Designing an antibody Fv against a DUF1127 domain-containing protein

The starting binder covers a surface of short helices and loops on this DUF1127 domain-containing protein, where phenylalanines and a proline lie among charged side chains. All structures and effects on binding are computed estimates, untested by experiment.

Target: MKQDAENDDWRDDDPDLLENSGLSKLFVSRLRKAFFRRLSDFDGMSDADILREPGVSSRILKAIRAEQARRTDLEPRSSSPS

Starting binder: VH: QVQLQQSDAELVKPGASVKISCKASGYTSTNNIIHWAKQKPEQGLEWIGYIDPLDGDTKYNEKFKGKATLTADKSSSTAYMQLNSLTSEDSAVYFCKRKAIPHWGQGTTLTVSS VL: DIQMTQSPASLSVSVGETVTITCRASENDDIYFAWYQQKQGKSPQLLVYAAGGLDDGVPSRFSGSGSGTQYSLKINSLQSEDFGSYYCQHVSYETLTFGGGTRLEIK

Predicted complex (target, then binder):
Amino acid sequence: MKQDAENDDWRDDDPDLLENSGLSKLFVSRLRKAFFRRLSDFDGMSDADILREPGVSSRILKAIRAEQARRTDLEPRSSSPS
Amino acid sequence: QVQLQQSDAELVKPGASVKISCKASGYTSTNNIIHWAKQKPEQGLEWIGYIDPLDGDTKYNEKFKGKATLTADKSSSTAYMQLNSLTSEDSAVYFCKRKAIPHWGQGTTLTVSS
Amino acid sequence: DIQMTQSPASLSVSVGETVTITCRASENDDIYFAWYQQKQGKSPQLLVYAAGGLDDGVPSRFSGSGSGTQYSLKINSLQSEDFGSYYCQHVSYETLTFGGGTRLEIK
């Protein structure tokens, strides 16, 4: 996310926005052109559902799945005492 | 389990206006672009335009500018298409569809007859 | 604006034959091609996405191919349930363009 840019780049720190994800700027631009805005927009979509979307390649799909996995790894988990 | 439910068939007179609705359900994404298409009997599909219900952004096929007006109510997840100054050439089945691919509504038959 | 030329407009064939339907785009904007089947009185149903991907549940006798400005839908060993209308669809980001359709009838 660019600092000091116009309003769109720094005014919203919602981690669900694609601009605030680990996705590359190029992939975010492609997804925005396909009217995706949030990582949660892909909730409940299968790989095939995502590949049906115009402008979404298998490379972009893989990046989406990797970012979802990183987010899951960052959430609190139950752990066993050792 | 996305569903698109369109309003019932309409029978109207020439010169009238009509407003067809398309309600989306079973869906929580912000990507809920609604496209509209026209199909006359035994003819092909024509793209009319789209609306983004989130912010009201629209784009029209030039052929339908002035004929069709697309609006949406974000709170009810419903998109609308108003057709003005109806003639017999507007008699068709009108479909809404969510996104470019693949989900379609069931169609709304419009009959314009004197 | 992209224009789509779909051919043939109609085709009368027997069960078991192989058919090919073609669509040609007036420009190559490298975005997206899909094919739909439409039964009389029903909404279109997706057959092929991204030029060659079969939608879930679509029989393997259907295949899509093509690139650039020319795309084809092939139906091998036609079955009685395959009769109906077929449409190609081109997607250019914000806009859709449909082919004129092909009516596939039993001979």

H: and L: mark the binder's heavy and light chains, and unprefixed residues belong to the target. Numbering is sequential along each chain. Each candidate modifies the running best, initially the starting binder.

Candidate 1. Problem: Is the L:Y32I + L:D56E variant predicted to bind less well than the running best? Solution: Yes, weaker binding is predicted. L:Tyr32 in CDR-L1 hydrogen-bonds to the Arg52 backbone and rests against Arg52 and Pro54, while L:Asp56 in CDR-L2 forms a salt bridge with Arg52. Glutamate keeps the charge, but isoleucine lacks both ring and hydroxyl. No reliable pose emerges, and either replacement could be responsible.

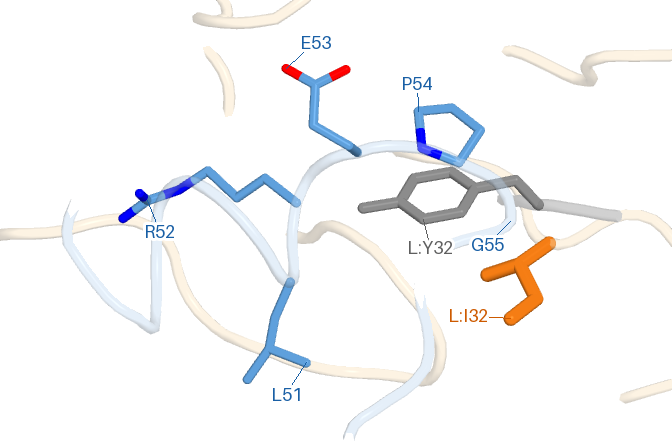
L:Y32I overlaid on the earlier pose near Arg52 and Pro54, with the old side chain gray, the new one orange and target residues blue. These views use one predicted model apiece and draw its polar contacts as dashes; the text follows the consensus of the predictions, so the two can differ.

Candidate 2. Problem: How does L:Y32F + L:Y93M affect recognition of the target? Solution: Recognition is predicted to suffer. Phenylalanine keeps the ring of L:Tyr32 without its hydroxyl, and methionine replaces the CDR-L3 ring lying against Lys33. Either loss might matter, but the pose is too uncertain to tell.

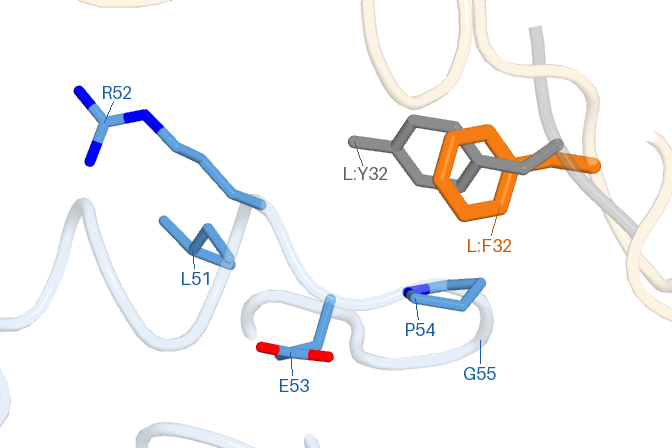
L:Y32F beside Arg52 and Pro54.

Candidate 3. Problem: Were the binder to carry H:Y50N + L:D55Y, how would it fare? Solution: Likely worse than the running best. In CDR-H2, the small asparagine only grazes Phe35, which H:Tyr50 packed against. In CDR-L2, tyrosine touches Arg52 but cannot reproduce the salt bridge of L:Asp55. The pose shifts, gaining some packing while losing CDR-H1 hydrogen bonds to Ala34 and Asp41.

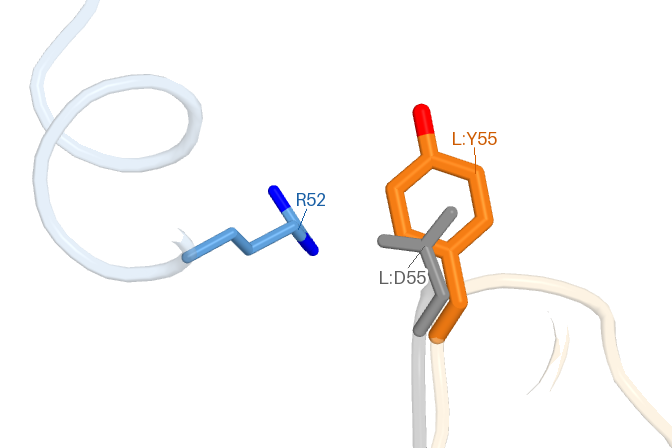
L:D55Y near Arg52, with the old binder overlaid on the new pose.

Candidate 4. Problem: Is the L:Y32L variant expected to bind less well? Solution: Yes, much weaker binding is expected, and no dependable pose is found. This replacement stands alone, suggesting that a greasy side chain cannot supply the flat ring and hydrogen bond that L:Tyr32 offers around Arg52 and Pro54.

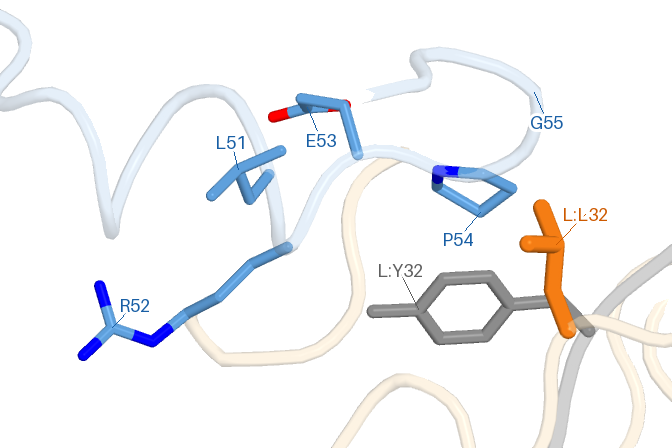
L:Y32L overlaid on the earlier pose near Arg52 and Pro54.

Candidate 5. Problem: What does H:S29D + L:D55E do to recognition? Solution: Recognition is expected to suffer. H:Ser29 in CDR-H1 hydrogen-bonds to Asp41, which could repel an incoming aspartate. Glutamate lengthens the acidic side chain that pairs with Arg52. Without a credible pose, both explanations remain tentative.

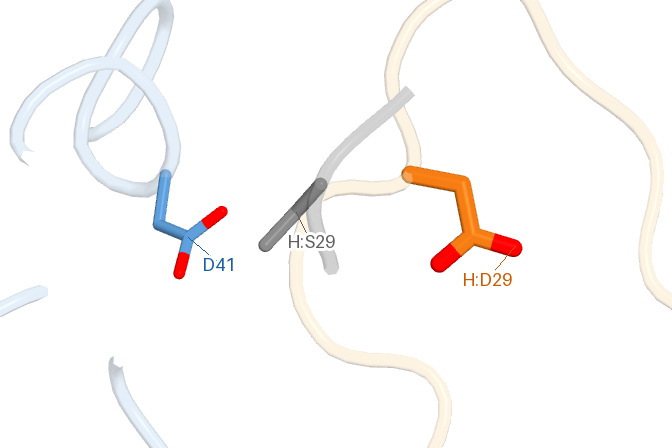
H:S29D overlaid on the earlier pose near Asp41.

Candidate 6. Problem: Were the binder to carry H:I101F, how would it compare? Solution: Likely worse. H:Ile101 in CDR-H3 packs against Arg52, whereas phenylalanine merely brushes Glu53 in a shifted pose. The site may prefer isoleucine's compact shape.

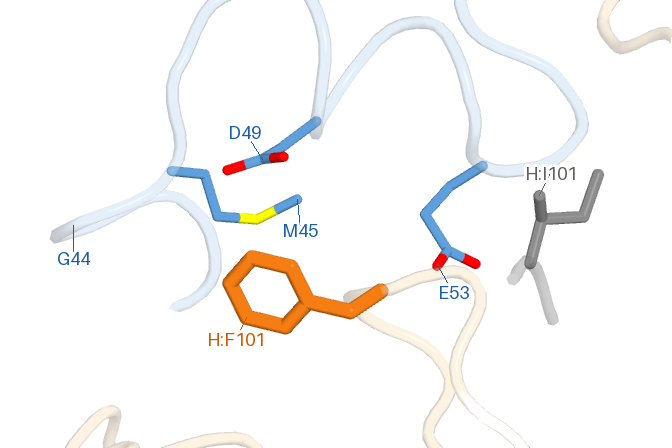
H:I101F near Met45, Asp49 and Glu53, with the old binder overlaid on the new pose.

Candidate 7. Problem: Is the H:D52T + L:Y93H variant predicted to bind less well? Solution: Yes, weaker binding is predicted. Threonine removes the charge behind a CDR-H2 salt bridge to Arg37, and histidine offers Lys33 a smaller, more polar ring. The binder cannot be placed with confidence, and the two effects cannot be separated.

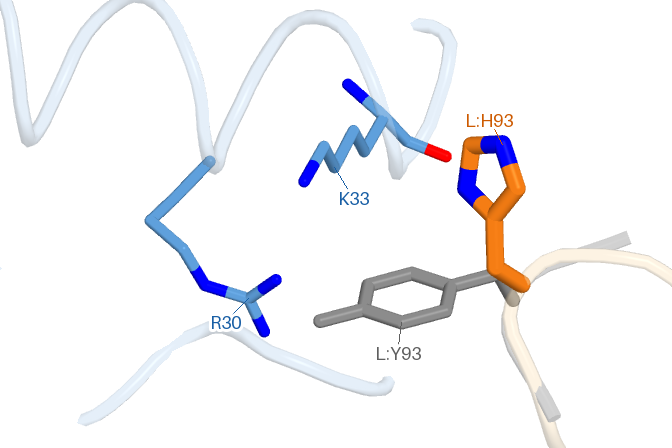
L:Y93H overlaid on the earlier pose near Arg30 and Lys33.

Candidate 8. Problem: How does H:A100R affect recognition? Solution: Recognition is predicted to decline. H:Ala100 in CDR-H3 sits against Pro54, where a long, charged arginine plausibly lacks room. No trustworthy pose is available to confirm this.

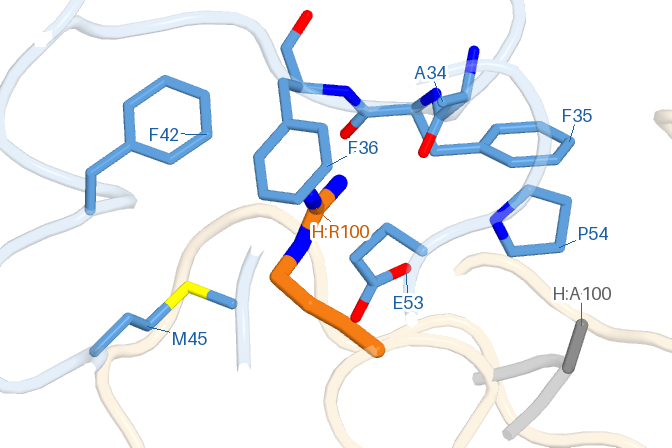
H:A100R overlaid on the earlier pose near Phe35, Glu53 and Pro54.

Candidate 9. Problem: Were the binder to carry H:L54G + H:P102V, how would it fare? Solution: Likely better, and it becomes the running best. Glycine gives up the CDR-H2 leucine's packing against Arg37. In CDR-H3, proline had no steady contact, but valine packs against Arg52 and makes a backbone hydrogen bond to Glu53, perhaps using the amide hydrogen that proline lacks. The pose shifts: CDR-H1 trades hydrogen bonds to Ala34 and Asp41 for others to Ser40 and Asp43, and H:Asp52 now pairs with Arg38. The credit belongs to the replacements jointly.

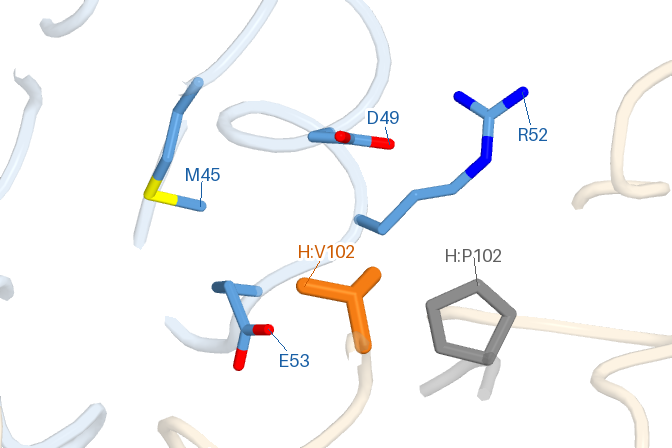
H:P102V beside Asp49, Arg52 and Glu53.

Candidate 10. Problem: Is the H:D52P + L:L54H variant expected to bind less well? Solution: Yes, far weaker binding is expected. Proline removes the salt bridge to Arg38 and may distort CDR-H2, while the replaced CDR-L2 leucine hardly reached Arg52. The former looks more disruptive, but no reliable pose supports that inference.

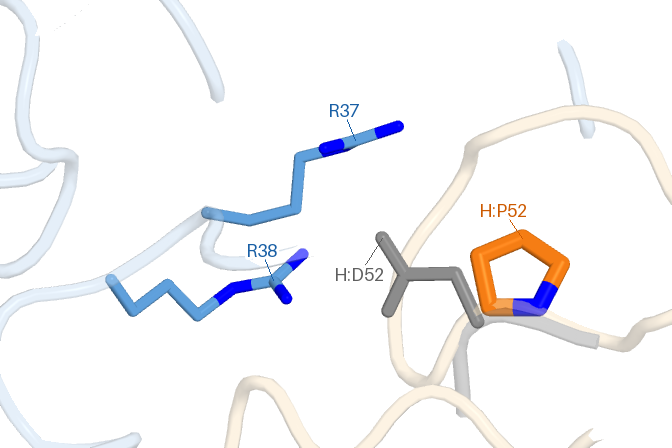
H:D52P overlaid on the earlier pose near Arg37 and Arg38.

Candidate 11. Problem: What is the effect of H:I33V + H:K99N on recognition? Solution: Recognition is predicted to improve, and both are carried forward. Valine in CDR-H1 preserves packing against Phe35 and Arg37. Asparagine in CDR-H3 keeps lysine's hydrogen bond to the Phe35 backbone and its contact with Phe36, but loses a salt bridge to Asp41. Meanwhile, H:Asn32 gains a hydrogen bond to the Asp41 backbone. Smaller side chains may let the loops settle better, though neither replacement is tested alone.

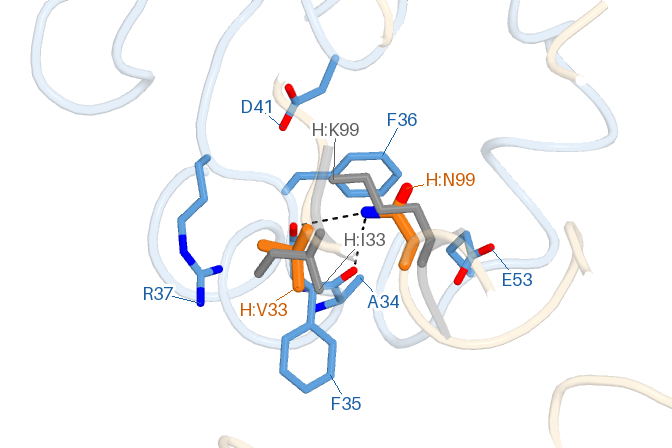
H:K99N + H:I33V beside Phe35, Phe36, Arg37 and Asp41.

Candidate 12. Problem: Were the binder to carry H:N32S, how would it compare? Solution: Likely better, so it becomes the running best. The CDR-H1 asparagine packed against Asp41 and hydrogen-bonded to its backbone, whereas serine bonds to its side chain. A short hydroxyl donor appears to suit this carboxylate.

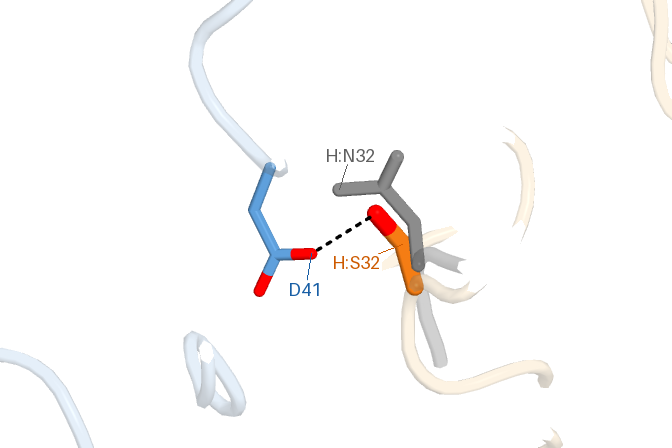
H:N32S beside Asp41.

Candidate 13. Problem: Is the L:Y32E + L:D55N variant predicted to bind less well? Solution: Yes, much weaker binding is predicted. Glutamate loses tyrosine's hydrogen bond to the Arg52 backbone and only skims Pro54 and Gly55. Asparagine reduces a salt bridge with Arg52 to a hydrogen bond. The pose shifts, and new heavy-chain contacts with Arg37 and Arg38 apparently fail to compensate.

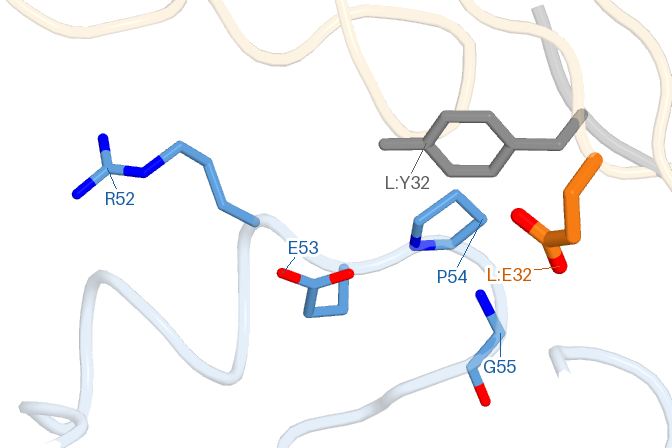
L:Y32E beside Arg52, Pro54 and Gly55.

Candidate 14. Problem: How does L:I31E + L:Y32E affect recognition? Solution: Recognition is predicted to suffer greatly. L:Ile31 in CDR-L1 had no steady contact, and its replacement scarcely reaches Lys33 and Gly55. L:Glu32 again forfeits tyrosine's grip, and the shifted pose loses the bond between H:Ser32 and Asp41. With L:Asp55 intact here, the missing tyrosine is the likely common cause.

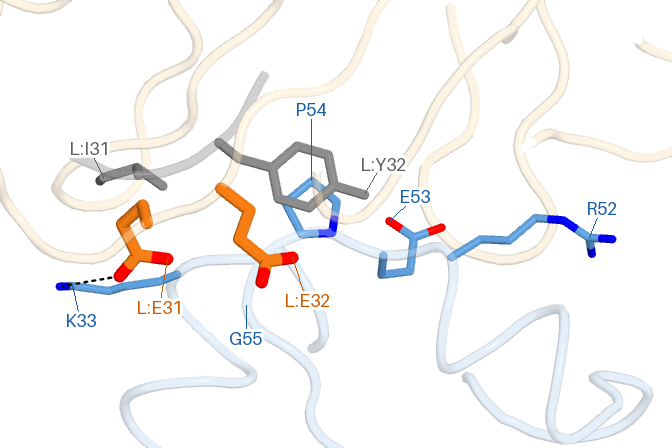
L:I31E + L:Y32E near Lys33, Arg52 and Pro54.

Candidate 15. Problem: Were the binder to carry H:I101L, how would it fare? Solution: Likely worse. Leucine keeps isoleucine's backbone hydrogen bond to Glu53 and its packing against Glu53 and Pro54, and H:Asp57 even gains a salt bridge to Arg37. The contacts do not explain the decline.

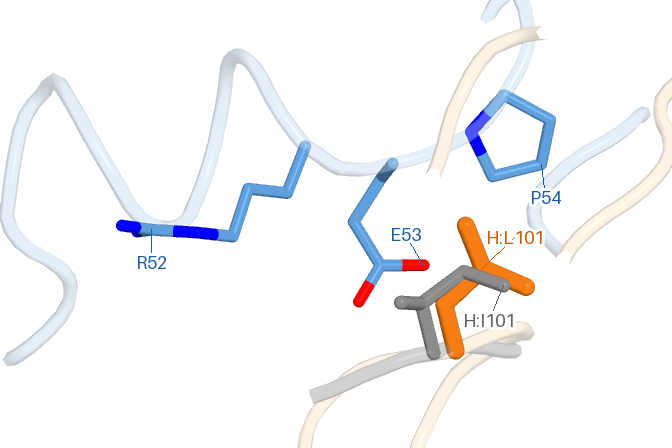
H:I101L beside Arg52, Glu53 and Pro54.

The overall best is candidate 12, carrying H:N32S + H:I33V + H:L54G + H:K99N + H:P102V. Its interface is modelled with confidence, and it is predicted to bind far better than the starting binder.

Final binder: VH: QVQLQQSDAELVKPGASVKISCKASGYTSTNSVIHWAKQKPEQGLEWIGYIDPGDGDTKYNEKFKGKATLTADKSSSTAYMQLNSLTSEDSAVYFCKRNAIVHWGQGTTLTVSS VL: DIQMTQSPASLSVSVGETVTITCRASENDDIYFAWYQQKQGKSPQLLVYAAGGLDDGVPSRFSGSGSGTQYSLKINSLQSEDFGSYYCQHVSYETLTFGGGTRLEIK

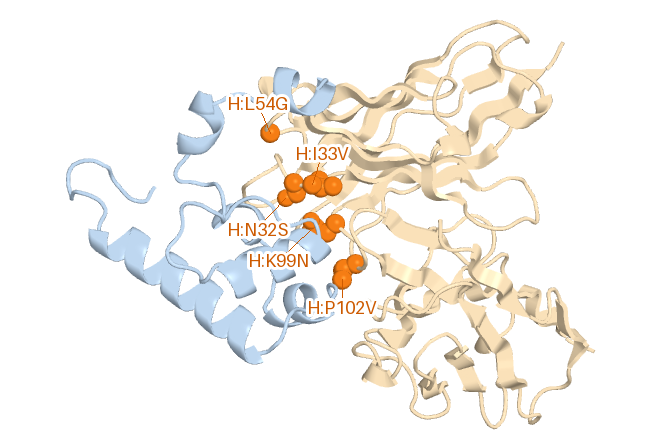
The final complex, with the target pale blue, the binder pale orange and side chains that differ from the start as orange spheres.

What does this target want? Around Arg52, Glu53 and Pro54, the predictions favor tyrosine at L:32, aspartates at L:55 and L:56, and compact hydrophobic residues in CDR-H3: H:Ala100, H:Ile101 and H:Val102, whose backbones hydrogen-bond to Glu53. Phe35 and Phe36 are met by H:Val33, H:Tyr50 and neutral H:Asn99. The best model also offers Asp41 a small hydroxyl at H:32, Arg38 an acid at H:52, and Lys33 an aromatic ring at L:93.

The predictions most clearly disfavor replacing L:Tyr32, putting arginine at H:100, or exchanging H:Ile101 for leucine or phenylalanine. They also caution against removing the acids facing the target's arginines or adding one beside Asp41, though that evidence comes only from paired replacements.